# Tuning a minibinder against Arabidopsis EXL6

The target is EXORDIUM-like 6 (EXL6) from Arabidopsis thaliana: REPPSQIPNGTLDLSLLWYGQFTPTQKERVHDFIESLNFDAKEGLDPKVSAWWKVVESYQERFEVKDIYRQKKSNRTVAPRIKVKVVRSYVDEKMKYGKELTMGNGEKLVETAIGNMSKVVPVVLLSAQVRAHGVGFCDGTCQHNALAKIKGQKEPRRYIMVSNPEVECPGECAWPFHTADKGPRGMTYQPASGEVGADALVIQLATGLADLATNPDLTKSLFKSETTPYNDDVKKNHESSSMYIVDPATKCTRVFGSGAFPGFTGRIRVDPITGGAFNSHGINHLKFLIPSIWDPKTKSCWTPM

The starting design is a 98-residue minibinder: DKITVTVRVTDEGRTKTFKFTVDSPEEMREIMERIREIIEEMNPREVEITIHTSDPELAFMFALEMVEMFRRMGFTEIYIHYKITNGKLTVEVEGERD

This is the structural model for those sequences.
Amino acid sequence: REPPSQIPNGTLDLSLLWYGQFTPTQKERVHDFIESLNFDAKEGLDPKVSAWWKVVESYQERFEVKDIYRQKKSNRTVAPRIKVKVVRSYVDEKMKYGKELTMGNGEKLVETAIGNMSKVVPVVLLSAQVRAHGVGFCDGTCQHNALAKIKGQKEPRRYIMVSNPEVECPGECAWPFHTADKGPRGMTYQPASGEVGADALVIQLATGLADLATNPDLTKSLFKSETTPYNDDVKKNHESSSMYIVDPATKCTRVFGSGAFPGFTGRIRVDPITGGAFNSHGINHLKFLIPSIWDPKTKSCWTPM
Amino acid sequence: DKITVTVRVTDEGRTKTFKFTVDSPEEMREIMERIREIIEEMNPREVEITIHTSDPELAFMFALEMVEMFRRMGFTEIYIHYKITNGKLTVEVEGERD
């Protein structure tokens, strides 16, 4: 039997687990970003965070097989919406497993985030004090999408783990709000929220959500080579006997606007009031800098500008 | 390598272009002052400032200075765009105001 989809009826229910200490700005920024994914009001300012999310949603056109869409036939359109909601937010400031997480302890946090909820996607957010081992943080990745076996459940559960890279590897995972490990020294932008750790966290969460939503079961048999992202470095982490799929947001890592190249974000805007760098708008006229995502229709990284 | 700076000021569909060639980074402050003077005198609604250089840190520092100038002058739309053409870096900073 195929496992049940974690995006049933076009809804992505998130269970957030905040591991360690976070500022109010970090928490607000993440919640505001998630709400902005759903925000498509006509009076909202363009380009919108939700326009970026629509590129993610367009991947559902490719997966009209039941693994993405559990409903048989519904009143769905060709490009169904994916509504994102936070249905639980749990805070562990005491860091039950300490500041050094093993893979096993990380999976126990996933279990805690899931609780008794059968259809949520757990998102474990790690504060700046925390190091998670075996995940590859600070070694080419700043967010982790994986499957965990949960005791008492017949199917493995998809989860996202997001590092807050302010202290451990800011040149890799807090760029462009911190000097990059590669590229021009001193090249940084101001975060629109005023906190590096808040806006960098949003970048990594956005990547994780996009990669999850475009490949929810971590399967390679669903994608063709012509639609596969160009990042060949990722193929080593997947089964050799199936088609390799490079996650669409990961393929566009460090691209924030048109004309990006190593060490440079591409075209971006600067808020004249705060000096913060951004490329999109969310709820309440909030400004976000979000990463690009591969658009298979144009065969390029989709950028807000 | 020479550093070139192009300033395009536009008002009501009419554009004027000013070009500067700089032999050293030390001359950049003088160019930034000249740009400020041009914008103050002409009071344009749109300004595009382009720097061509092989020094990306200089280009970025220049871009940030122009952004700060635009903010002080009341520009409400501010953009930064980097391009590489034939191995040479071009940085454009654009400002618009009413």

The site on EXL6 combines a short strand with neighboring loops. The binder's strand 4 runs alongside the target strand, with backbone hydrogen bonds from I78 to target V270 and from I80 to target I268. Its helix 2 stretches from the target's P184–Y189 loop to the loop around P272, while strands 4 and 5 meet the rings of target F261 and F264. Throughout, residues numbered below 100 belong to the binder, and the rest to the target.

The structures and binding effects described here may be plausible, but all are computed rather than measured. Each design is built from, and compared with, the best one so far, called the reference.

## 1. F60→L

In the starting design, F60 on helix 2 lies across target M187, T188 and Y189. For the leucine variant, predicted binding is far worse.

L60 reaches only M187. Binder M61, L64 and I80 pick up contacts with the same loop, but apparently cannot replace the broad face of the ring. The starting design remains the reference.

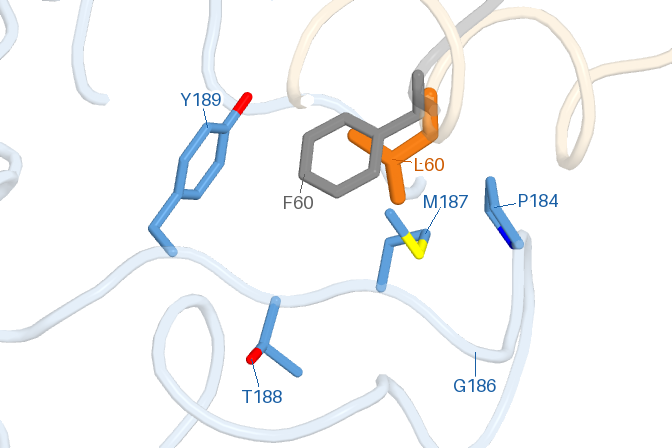
F60→L beside target M187, T188 and Y189, with the old side chain in gray, the new one in orange and target residues in blue. Throughout, dashed lines are the polar contacts of just the one model drawn; the text goes by what most predictions agree on, which may be fewer bonds.

## 2. R71→I and I78→Y

R71 hydrogen-bonds to the backbone of target P272 and I273, while I78 pairs with V270 and rests against P272. With both replaced, modelled binding drops sharply.

The binder has no reliable placement, so its new contacts cannot be read. Isoleucine lacks arginine's side-chain hydrogen bonds, and tyrosine may crowd the paired strands, but either could be responsible. Both mutations are dropped.

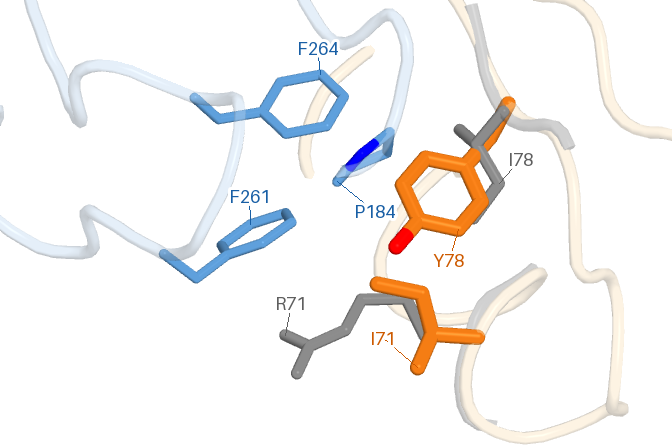
R71→I and I78→Y, with the old binder overlaid on the new pose and target P184, F261 and F264 shown.

## 3. L64→M and V67→A

On helix 2, L64 only grazes target T188, and V67 sits against V270. This pair of mutations is expected to improve binding.

M64 now reaches Y189, A67 keeps just a light touch on V270, and R71 adds a hydrogen bond to the backbone of target D271. A longer side chain at one turn and a smaller one at the next may let the helix settle more comfortably. This design becomes the reference.

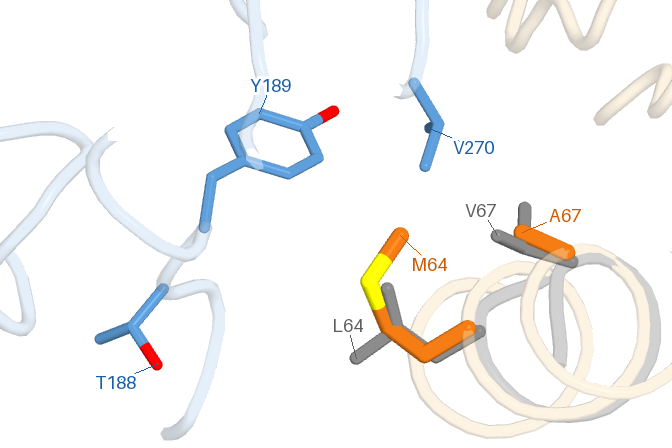
L64→M and V67→A with target T188, Y189 and V270.

## 4. F60→M and E65→I

F60 covers the target loop from G186 to Y189, whereas E65 has no lasting contact with EXL6. In a word, the prediction is worse.

M60 holds only M187, I65 stays off the interface, and E57 loses its hydrogen bond to the backbone of target R185. Thinner coverage of the loop is a likely cause, though the mutations are not tested separately. Neither is kept.

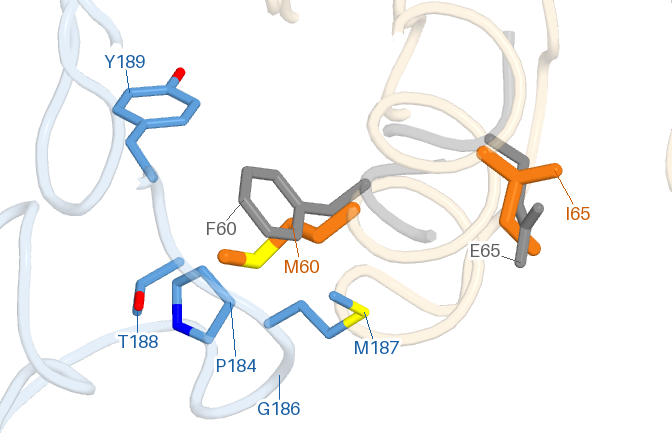
F60→M and E65→I, shown with target P184 and G186 through Y189.

## 5. E57→W, R71→H and Y82→W

E57 hydrogen-bonds to the target backbone at R185, and R71 does so from D271 to I273. Y82 lies among M187, F261 and F264. For this triple variant, computed binding is much worse.

No trustworthy pose emerges, so contacts cannot explain the loss. The tryptophans may be too bulky, or histidine too short to stand in for arginine. The reference stays.

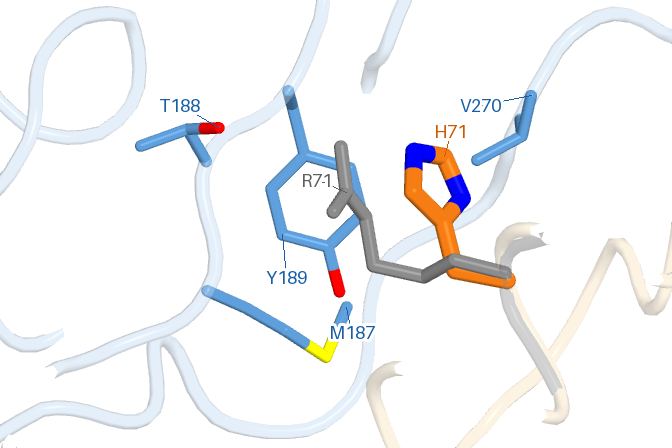
R71→H, with the old binder superimposed on the new pose and target M187, T188, Y189 and V270 shown.

## 6. M61→K, E77→W and Y79→E

M61 makes no consistent target contact. On strand 4, E77 forms a salt bridge with target R269, and Y79 leans on R267, R269 and M305. With these mutations, modelled binding rises slightly.

W77 lies against R269, while E79 keeps the tyrosine's neighbors and takes over a salt bridge to R267 from binder E94. H81 trades its hydrogen bond with S258 for one with R267, and A67 settles onto V270. K61 stays clear of the target.

Because so many interactions are exchanged, a small net gain seems reasonable. All three mutations enter the reference.

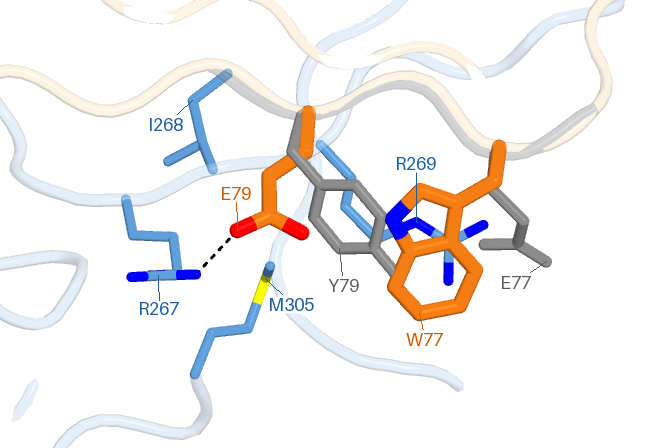
E77→W and Y79→E alongside target R267, I268, R269 and M305.

## 7. F60→M and K61→M

F60 still spans target G186 to Y189, and K61 has no regular partner on EXL6. Changing both to methionine is expected to weaken binding, though with some doubt.

M60 touches M187, Y189 and F264 but gives up G186 and T188. Y82 gains target G266, and M61 finds no partner. In these surroundings, the ring may still fit the loop better. The reference is unchanged.

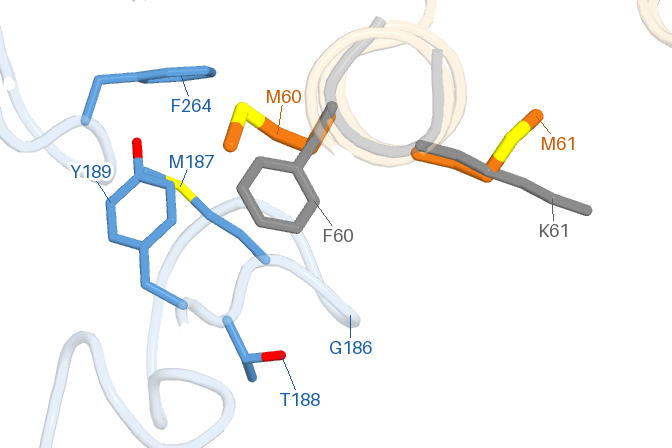
F60→M and K61→M with target G186 through Y189 and F264.

## 8. I80→V

I80 makes a backbone hydrogen bond with target I268 and nestles against both I268 and V270. The one-word forecast for valine is worse.

V80 keeps the hydrogen bond but loses the packing. Since this mutation comes alone and removes only one carbon, it suggests that strand pairing needs support from a side chain long enough to reach the hydrophobic surface opposite. I80 stays.

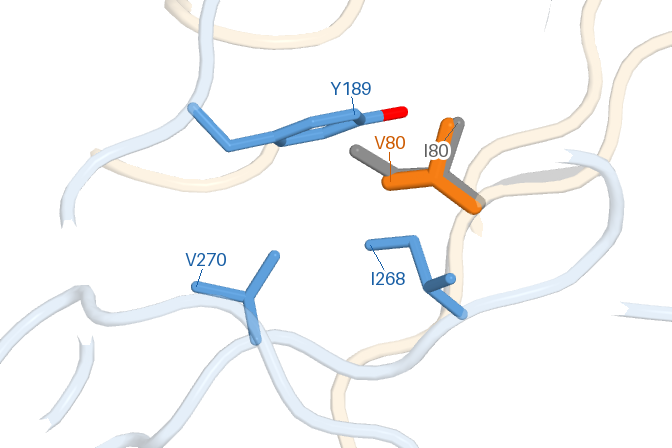
I80→V with target Y189, I268 and V270.

## 9. F60→M and Y82→I

Both old residues meet the same target loop. F60 covers G186 to Y189, while Y82 hydrogen-bonds to Y189 and touches M187, F261 and F264. For this double variant, predicted binding is better.

M60 contacts P184 and Y189, and I82 retains F261 and F264. Binder M64 takes up M187, and H81 regains its bond to the S258 backbone, although P56 lets go of P184 and L89 of F264.

Designs 4 and 7 place M60 alongside Y82 without benefit, so the smaller I82 may allow a different packing arrangement that suits methionine. The pair is carried into the new reference.

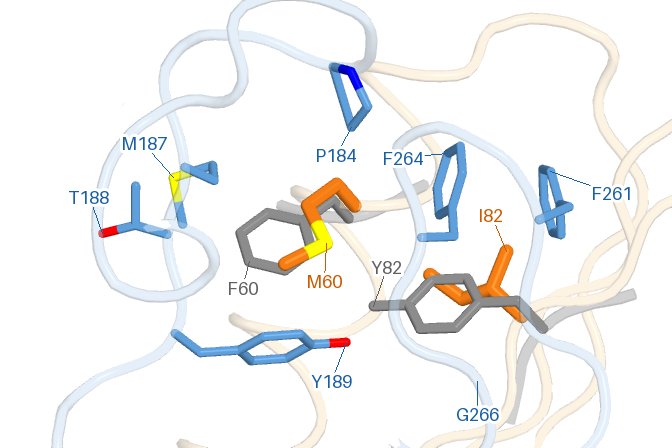
F60→M and Y82→I among target P184, M187, Y189, F261 and F264.

## 10. M60→F, R72→E and I82→Y

M60 touches target P184 and Y189, I82 touches F261 and F264, and R72 has no stable contact. With the aromatics restored and the charge at 72 reversed, modelled binding drops.

F60 covers its loop again and Y82 hydrogen-bonds to Y189, but M64 loses M187, E57 loses P184 and E79 loses M305. E72 remains off the interface, so undoing design 9 is the simplest explanation, though a charge effect is possible. The reference holds.

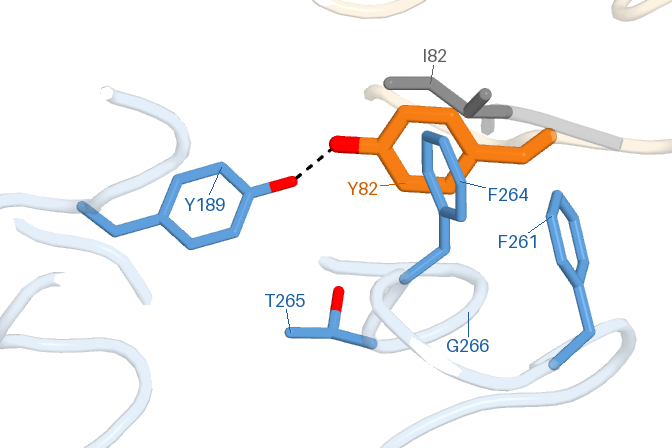
I82→Y with target Y189, F261, F264 and G266.

## 11. M60→F, E68→A and I82→Y

The same reversions, at M60 by target Y189 and I82 by F261 and F264, now accompany a mutation of E68, which has no steady partner. The combination is expected to weaken binding.

The rings recover their earlier contacts, and A68 adds none. M64 again loses M187, and H81 loses its bond to S258. The repeated result hints that the rings keep M64 from a useful position. Nothing is carried forward.

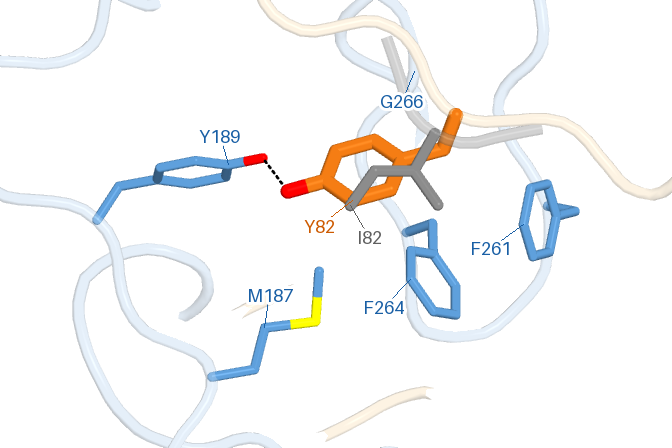
I82→Y amid target M187, Y189, F261 and F264.

## 12. M60→F, I80→L and I82→Y

Here the reversions at 60 and 82 come with a change to I80, which pairs with target I268 and rests on V270. Summed up in a word, the prediction is neutral.

L80 preserves the backbone bond and presses against both I268 and V270. F60 and Y82 return to M187, which M64 once more releases. Leucine's added packing may offset the cost of the reversions, but it is not tried alone. The reference is retained.

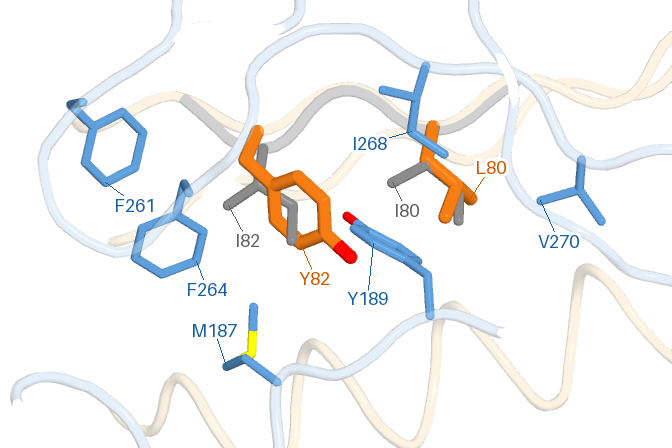
I80→L and I82→Y with target M187, Y189, F261, F264, I268 and V270.

## 13. K61→M and A67→V

In the current reference, K61 reaches target M187 and A67 sits against V270. For the variant restoring both starting residues, computed binding is worse.

M61 loses steady contact, while V67 still meets V270. Along the helix, P56 loses F264, E57 loses P184, and M60 trades P184 for G186 and M187. The larger valine may nudge the helix, consistent with design 3, but losing the lysine could matter too. K61 and A67 stay.

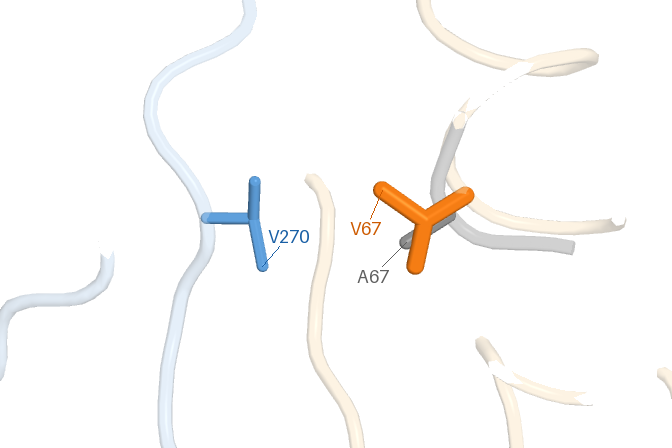
A67→V next to target V270.

## 14. E57→D, M60→F and I82→Y

E57 lies against target P184 and R185, M60 against P184 and Y189, and I82 against F261 and F264. With a shorter acid and both rings back, modelled binding holds about steady.

D57 only brushes the loop, the rings resume their familiar contacts, and M64 loses M187. The contacts do not explain why this design keeps level when designs 10 and 11 fall behind. The reference stands.

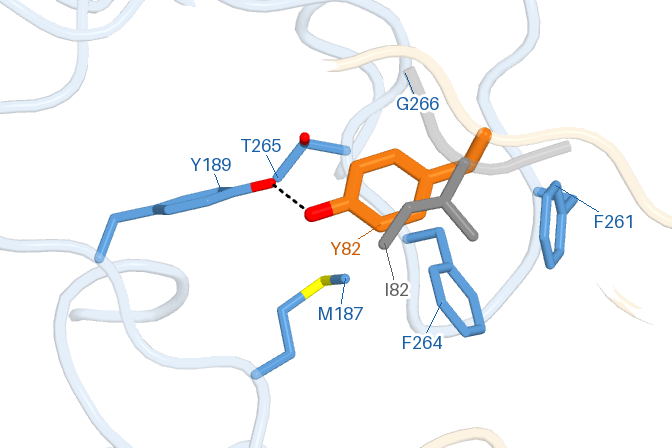
I82→Y surrounded by target M187, Y189, F261, F264 and G266.

## What EXL6 wants from a binder

The best overall is design 9, predicted to bind far better than the start. It carries F60→M, M61→K, L64→M, V67→A, E77→W, Y79→E and Y82→I.

Its sequence is: DKITVTVRVTDEGRTKTFKFTVDSPEEMREIMERIREIIEEMNPREVEITIHTSDPELAMKFAMEMAEMFRRMGFTWIEIHIKITNGKLTVEVEGERD

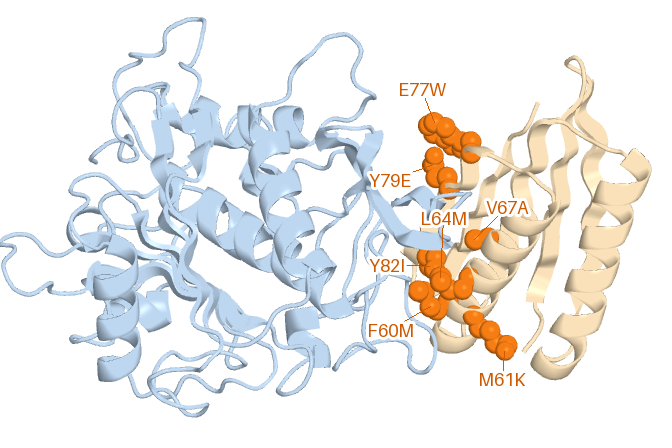
The final complex, with the target in pale blue, the binder in pale orange and side chains that differ from the start as orange spheres.

The predictions favor a binder strand paired with target I268 and V270 through positions 78 and 80. Position 80 needs hydrophobic reach: isoleucine serves, leucine may too, and valine falls short. Nearby, W77 and E79 offer a ring and a negative charge to target R269 and R267, as part of a slightly favorable set with K61.

On the helix, the predictions favor flexible M64 against target M187 and Y189, together with small A67 by V270. R71 is worth keeping for its backbone hydrogen bonds around P272. Both designs that replace it fare far worse, although both also add bulky aromatics, which deserve equal caution.

Finally, positions 60 and 82 are best chosen together. With Y82 present, avoid trading F60 for leucine or, probably, methionine. The favored combination is M60 with I82, placing a flexible hydrophobic side chain against target P184 and Y189 and a compact one against F261 and F264.